Substitutions in a nanobody designed against ThiS

The starting design is a 126-residue nanobody set against ThiS, a thiamine biosynthesis protein from Aquificaceae. All structures and binding outcomes here are computed predictions, not measurements.

Target sequence: MRIKVNGEYFDFEKPINILELIEFFGVKLRPVGLAVAINEDIVPKSKYQETFVKDGDCVEIIELVGGG

Starting nanobody: QVQLQESGGGLVQAGGSLRLSCAASGSTSSINVMGWYRQAPGKEREFVAGILIGIALSYADSVKGRFTISRDNAKNTVYLQMNSLKPEDTAVYYCAVGLGRVPLSQIKRASAYDYWGQGTQVTVSS

Predicted structure:
Amino acid sequence: MRIKVNGEYFDFEKPINILELIEFFGVKLRPVGLAVAINEDIVPKSKYQETFVKDGDCVEIIELVGGG
Amino acid sequence: QVQLQESGGGLVQAGGSLRLSCAASGSTSSINVMGWYRQAPGKEREFVAGILIGIALSYADSVKGRFTISRDNAKNTVYLQMNSLKPEDTAVYYCAVGLGRVPLSQIKRASAYDYWGQGTQVTVSS
Repeated sequence: MRIKVNGEYFDFEKPINILELIEFFGVKLRPVGLAVAINEDIVPKSKYQETFVKDGDCVEIIELVGGG
Repeated sequence: QVQLQESGGGLVQAGGSLRLSCAASGSTSSINVMGWYRQAPGKEREFVAGILIGIALSYADSVKGRFTISRDNAKNTVYLQMNSLKPEDTAVYYCAVGLGRVPLSQIKRASAYDYWGQGTQVTVSS
């Protein structure tokens, strides 16, 4: 499965959901300052676990890190 | 400590193929990332391909579709199958491994890799 994440391509060995994806990118799930879009559509955080990325998807992981 | 031994380099005509191997020995149970880098004369060492073991593969744009990284779990060996070789692929190819947990966003950074091989020369003639 090949997907584009924040402009870079990755080949994943197994199906992954958005919770797993952000974990592989070192991103912690949090209520504020995190958004994930698949093909320009924002995915609600309540849907991360049930939402799987597909071959050819373009994923944007957007973090707003305040105060360091 | 981990020791790395590359093999499979050589001289090949443009359009040809080579398969590089890298055998890891020593304290290999902690290896989490394996990759290939290359350095052409007068240029900086650049990422070619990497494996975050059990998770994902990544390739440099210049080799995508032509090179394939793989590994043999039983032997702690990583391979680079290089097809459709071009003169621009001429370089010393280095195997590298890392012991730390690395996010996918960092797999292309040299800092993700703790041990490096001595390199094997690949020369592609036109």

Numbering runs sequentially along each chain rather than by an antibody scheme, and residues are the binder's unless labelled as the target's. CDR2 lies along a target strand, with backbone hydrogen bonds from I55 to target E13 and from L57 to target D11. I55, A56 and S58 rest against target phenylalanines, and framework K64 sits near the like-charged target R2. In CDR3, P103 and S105 touch target F25, while L104 meets target F10 and F12 on the strand and F24 and F25 on a helix. Each trial modifies the best design so far, called the reference.

Trial 1 combines A56E and Y59F. A56 rests on target F12, and Y59 grazes target R2 and D11. Once both are made, the binder is predicted to grip far more loosely than the reference. No reliable pose emerges. A charged glutamate may fit poorly beside an aromatic ring, though Y59F could contribute.

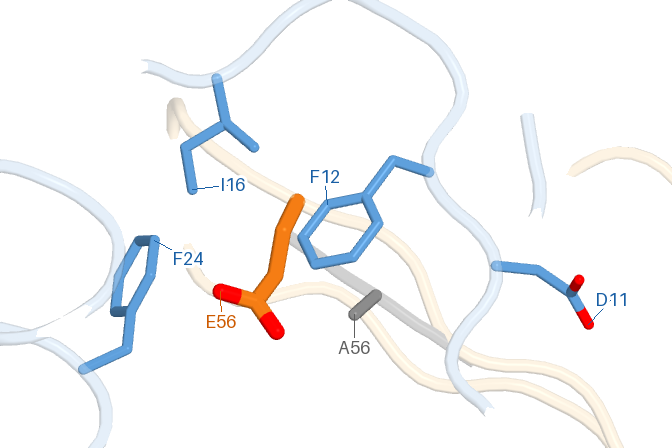
A56E, with the old side chain in gray, the new one in orange, and target D11, F12, I16 and F24 in blue. These views use one predicted model apiece and draw its polar contacts as dashes; the text follows the consensus of the predictions, so the two can differ.

Trial 2 makes P103Y in CDR3, where proline touches only target F25. The variant is predicted to associate more readily and becomes the reference. Tyrosine reaches target F24, F25 and G26, so its broad ring probably helps by covering more of the helix end.

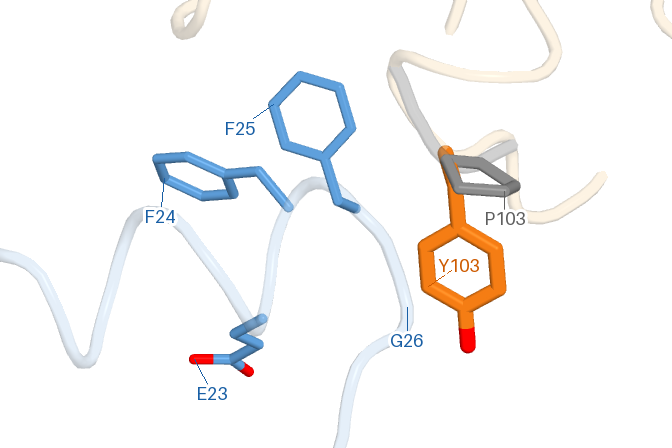
P103Y beside target E23, F24, F25 and G26.

Trial 3 makes I107W, at a CDR3 residue that just brushes target F10. The predicted verdict on binding is strongly unfavorable. The binder can no longer be placed with confidence, perhaps because tryptophan's rigid double ring needs more room than this spot offers.

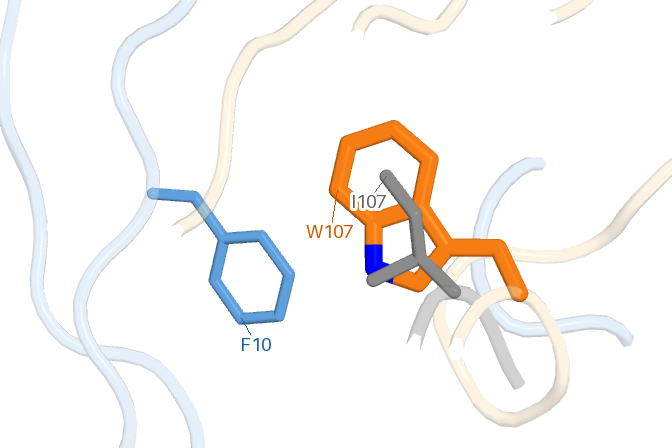
I107W beside target F10.

Trial 4 pairs A56G with Y103P, changing the alanine on target F12 and the tyrosine on target F24, F25 and G26. With these made, the modelled grip is far looser than the reference's, and the pose is uncertain. The reversion undoes an earlier gain, and glycine may add to the cost by removing a methyl contact and loosening the backbone.

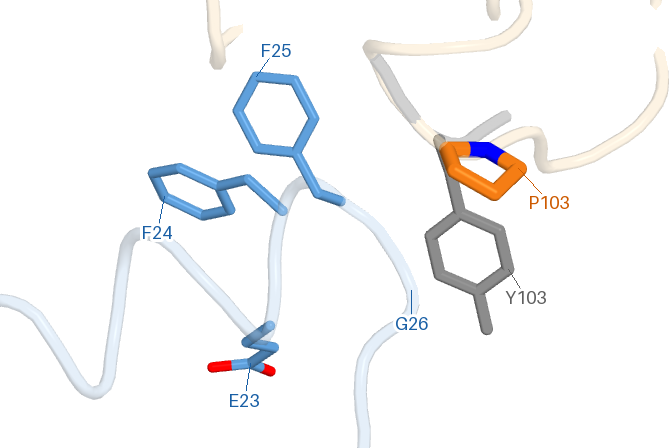
Y103P with target E23, F24, F25 and G26.

Trial 5 makes S58Q and V102I. S58 lies against target F10, while V102 in CDR3 has no consistent contact. This variant is expected to associate more readily, and both substitutions are carried forward. Q58 stays on target F10, I102 makes no lasting contact, and I55 loses its contact with target F12. Glutamine's longer polar reach may suit the strand, but neither substitution is tested alone.

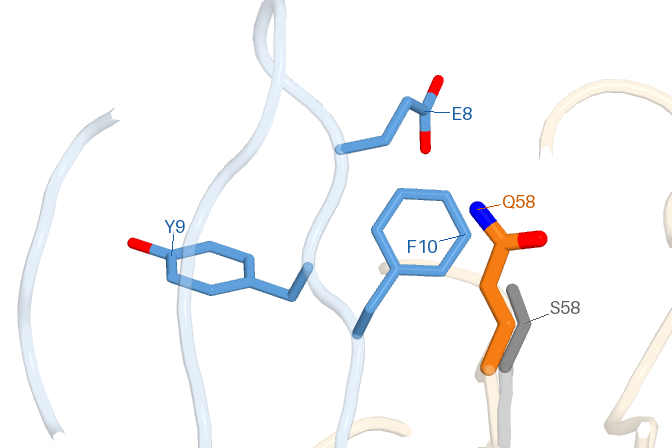
S58Q beside target E8, Y9 and F10.

Trial 6 makes Y103I, replacing the ring that spans target F24, F25 and G26. The computed verdict is unfavorable. Isoleucine keeps both phenylalanines but misses target G26, suggesting that this position rewards reach as well as hydrophobicity.

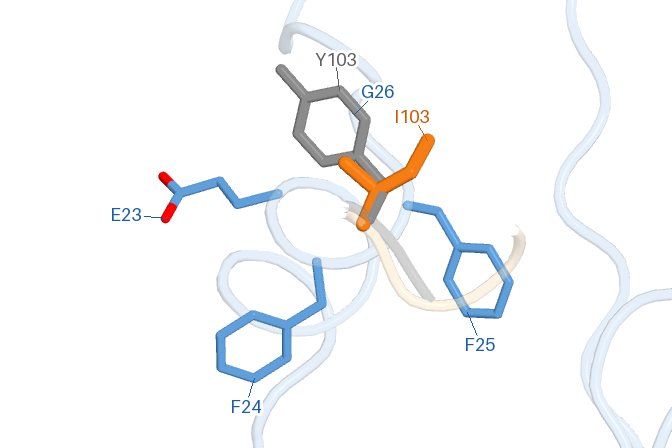
Y103I near target E23, F24, F25 and G26.

Trial 7 makes M34T, at a CDR1 position with no persistent target contact. Once it is made, the binder is predicted to grip about as tightly as the reference, which is retained. Threonine also stays off the target, and a contact between K64 and target Y9 disappears at no evident cost.

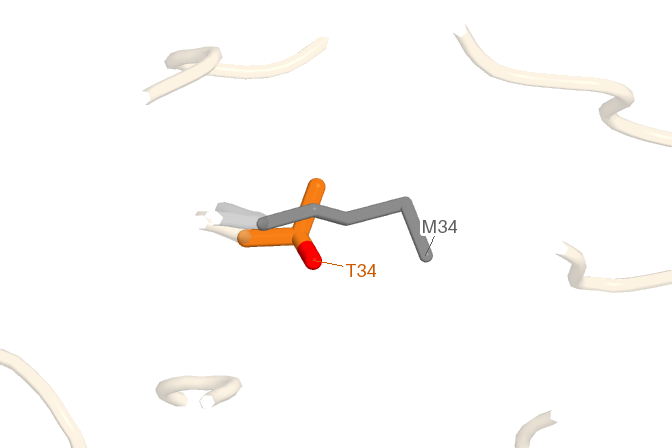
M34T, with no target residue close enough to draw.

Trial 8 combines M34T, L57R and A112S. Of the old residues, only L57 engages the target, lying against D11 and hydrogen-bonding to its backbone. The variant is predicted to associate more readily, so all three enter the reference. R57 keeps the same contacts, T34 and S112 add none, and I55 regains target F12. Since M34T alone is neutral, arginine's attraction to this acidic stretch is a plausible explanation, but no salt bridge appears here and A112S in CDR3 may contribute.

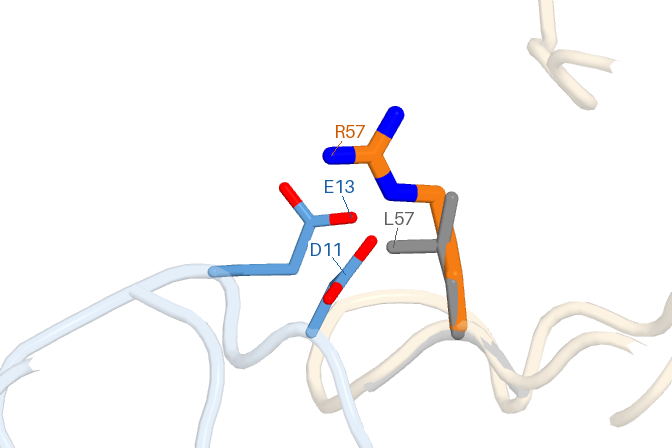
L57R beside target D11 and E13.

Trial 9 makes L52S, at a CDR2 leucine with no regular hold on the target. The predicted verdict is neutral, and the reference stands. Serine makes no lasting contact either, which probably explains why a small polar residue serves as well.

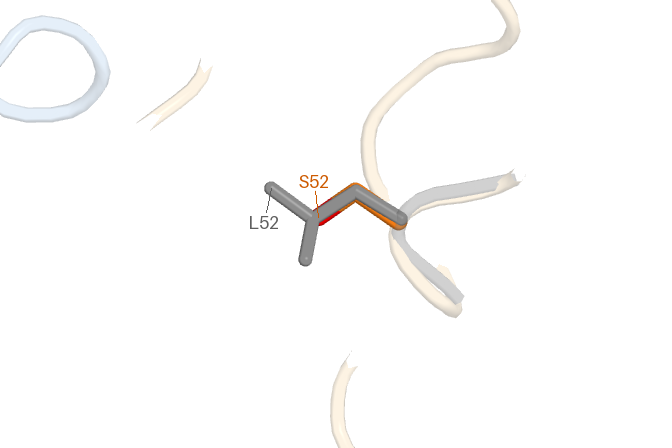
L52S, with no target residue in drawing range.

Trial 10 makes Q106E and A110E, at two CDR3 positions without stable target contacts. With both in place, the expected grip is about the same, and neither is kept. The glutamates find no steady partner on the target, so their charges are presumably accommodated by water.

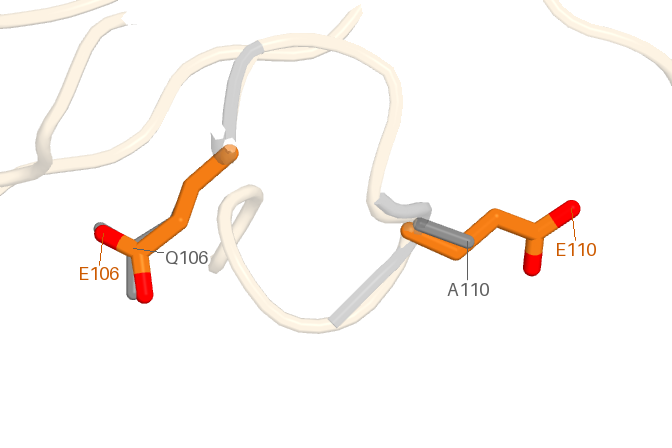
Q106E and A110E, with no target residue near enough to show.

Trial 11 pairs R57L with L104F. R57 lies on target D11, while L104 touches all four target phenylalanines at the site and hydrogen-bonds to the backbone of target F24. The variant is predicted to associate far less readily, and it has no dependable pose. Earlier designs dock with leucine at 57, so the likelier disruption is a ring too bulky for the space L104 fills.

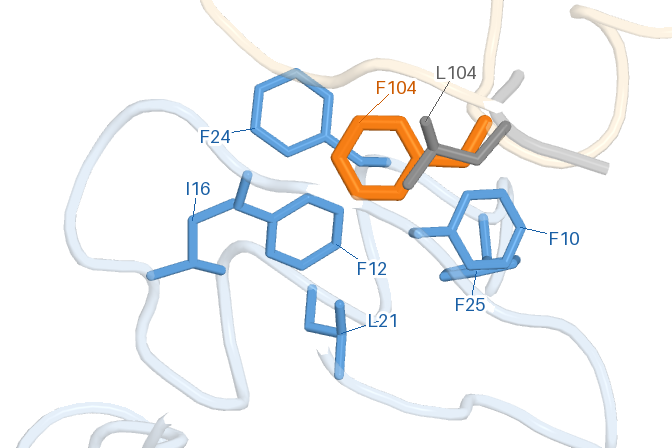
L104F among target F10, F12, I16, L21, F24 and F25.

Trial 12 makes L99V and Q106E, at CDR3 residues that do not consistently meet the target. The modelled verdict is neutral, leaving the reference unchanged. Neither new side chain engages the target, and K64 again leaves target Y9, suggesting that this framework contact matters little.

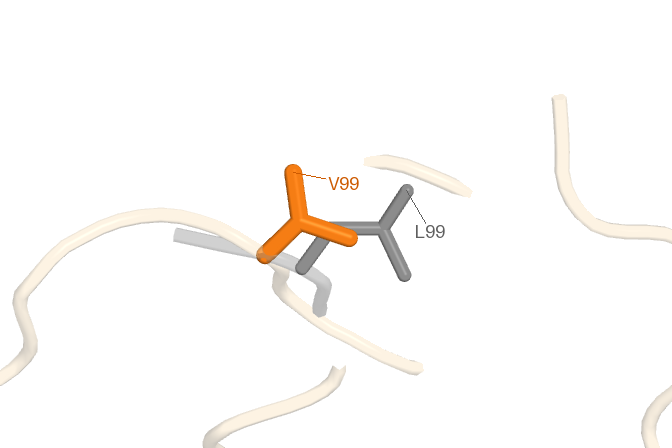
L99V, with no target residue close enough to appear.

Trial 13 combines I55L, L104G and I107F. I55 touches target F12 and F24, L104 sits among the four phenylalanines, and I107 skims target F10. Once these are made, the predicted grip is far looser. L55 and G104 keep their backbone hydrogen bonds, but L55 loses target F12, G104 loses all its packing, and R57 stops resting on target D11. F107 now meets target F10 and F24, and A56 reaches target F24. These additions probably cannot make up for the missing leucine side chain, although the three effects are not separated.

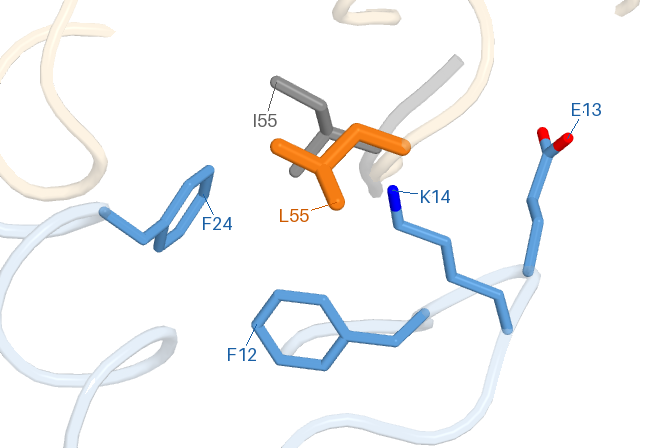
I55L beside target F12, E13, K14 and F24.

Trial 14 pairs A56H, at the contact with target F12, with L104T, in the middle of the target's aromatic cluster. The variant is expected to associate far less readily, and its placement is unreliable. Histidine may crowd the strand, while the shorter, more polar threonine may fill the cluster poorly. Either could be responsible.

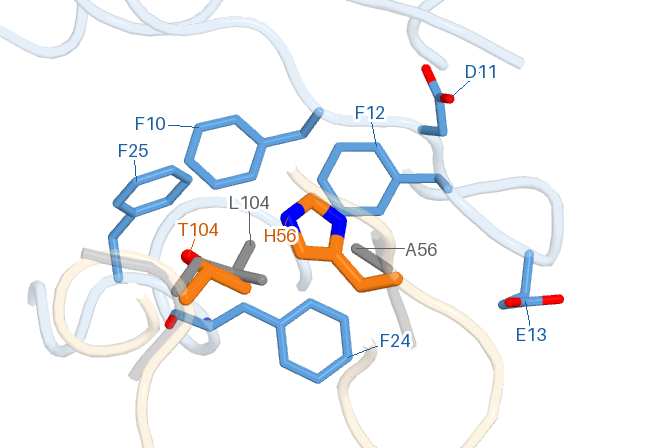
L104T and A56H laid onto the earlier design's pose, with target F10, D11, F12, E13, F24 and F25.

Trial 15 makes R57L and Y103P, at the residues contacting target D11 and target F24 to G26, respectively. The computed verdict is strongly unfavorable. L57 keeps the contacts with target D11 and also touches target E13, but P103 reaches only target F25. Reduced coverage of the helix end is a likely cause, possibly compounded by losing the positive charge.

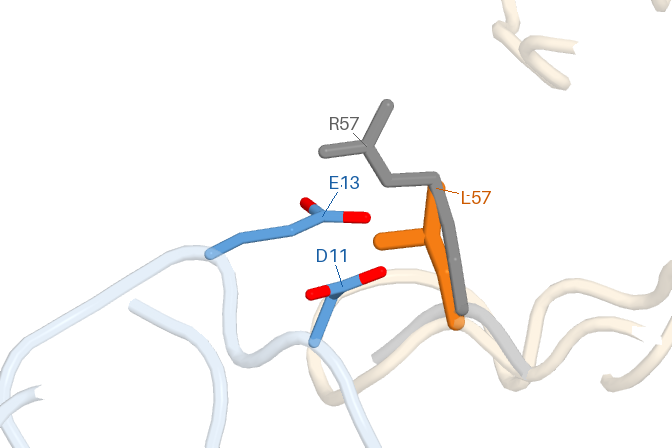
R57L beside target D11 and E13.

Trial 16 makes Q106E alone, replacing a glutamine with no steady target partner. With this substitution, the binder is predicted to grip about as tightly, and the reference stays. E106 remains off the target, while R57 trades its packing against target D11 for a salt bridge with target E13. A new salt bridge evidently need not bring a net gain.

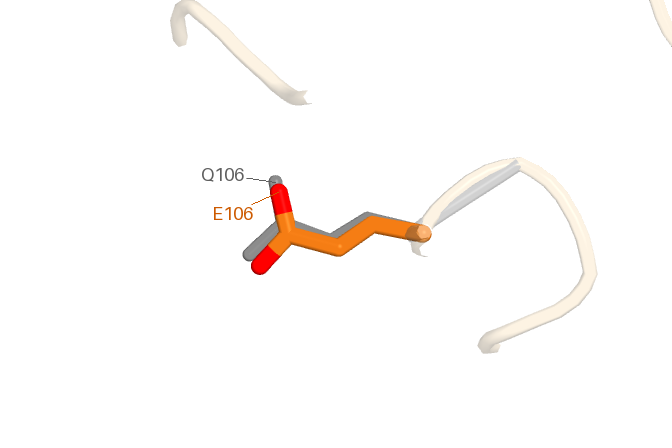
Q106E, with no target residue within drawing distance.

Trial 17 pairs Q58M with Y103P. In the current reference, Q58 lies on target F10 and hydrogen-bonds to target E8, while Y103 covers the helix end. The variant is predicted to associate less readily. M58 touches target E8 and F10 without the hydrogen bond, and P103 keeps only target F25. R57 and K64 also lose their packing against target D11 and Y9, respectively. Proline could explain the decline by itself, so methionine's effect is unclear.

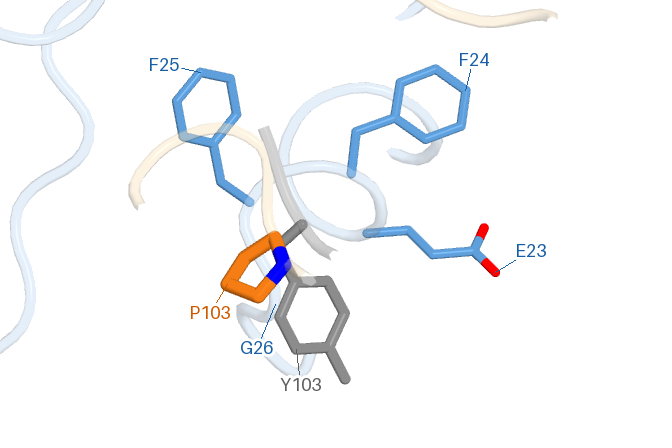
Y103P next to target E23, F24, F25 and G26.

Trial 18 makes Q58L and K108Y. Both old residues engage target E8, Q58 through a hydrogen bond and K108 in CDR3 through a salt bridge. Once they are replaced, the modelled grip is far looser. L58 retains target F10, Y108 has no stable contact, and R57 again swaps packing on target D11 for a salt bridge with target E13. Depriving target E8 of both polar partners is the likely cost, though each substitution's share is unknown.

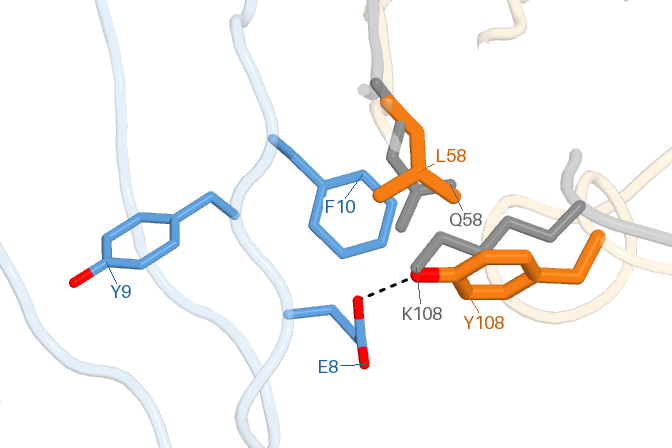
Q58L and K108Y with target E8, Y9 and F10.

The best design overall comes from trial 8 and carries M34T, L57R, S58Q, V102I, P103Y and A112S. It is predicted to bind far better than the start, with moderate confidence in the modelled interface.

Final nanobody: QVQLQESGGGLVQAGGSLRLSCAASGSTSSINVTGWYRQAPGKEREFVAGILIGIARQYADSVKGRFTISRDNAKNTVYLQMNSLKPEDTAVYYCAVGLGRIYLSQIKRASSYDYWGQGTQVTVSS

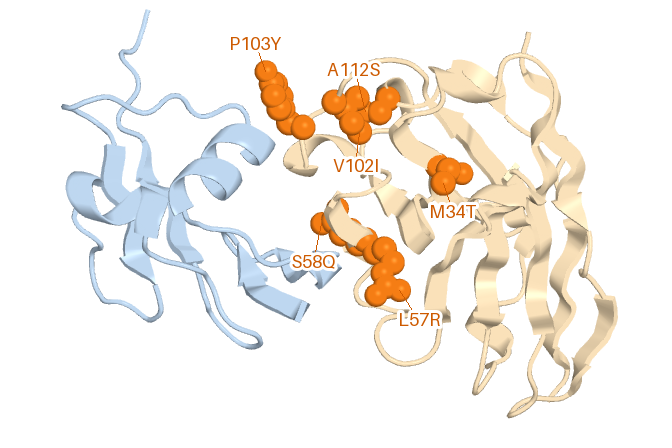
The final complex, with the target in pale blue, the binder in pale orange and side chains that differ from the start as orange spheres.

Against this target, the predictions favor a close hydrophobic fit to the patch formed by its F10, F12, F24 and F25. Leucine at binder position 104 occupies the center, with I55 and a small A56 alongside. Tyrosine at 103 extends coverage to target G26 and is the only gain traced to a single substitution. Around the patch, the predictions favor keeping CDR2's backbone hydrogen bonds to target D11 and E13 and, more tentatively, matching the target's acidic residues with arginine at 57, a hydrogen-bonding glutamine at 58 and lysine at 108.

They argue against proline or isoleucine at 103, tryptophan at 107, and removing both partners of target E8. Every variant that alters A56 or L104 is predicted to bind far worse, although each carries other substitutions too. The changes tried at 52, 99, 106 and 110, which lack steady target contacts, make little predicted difference.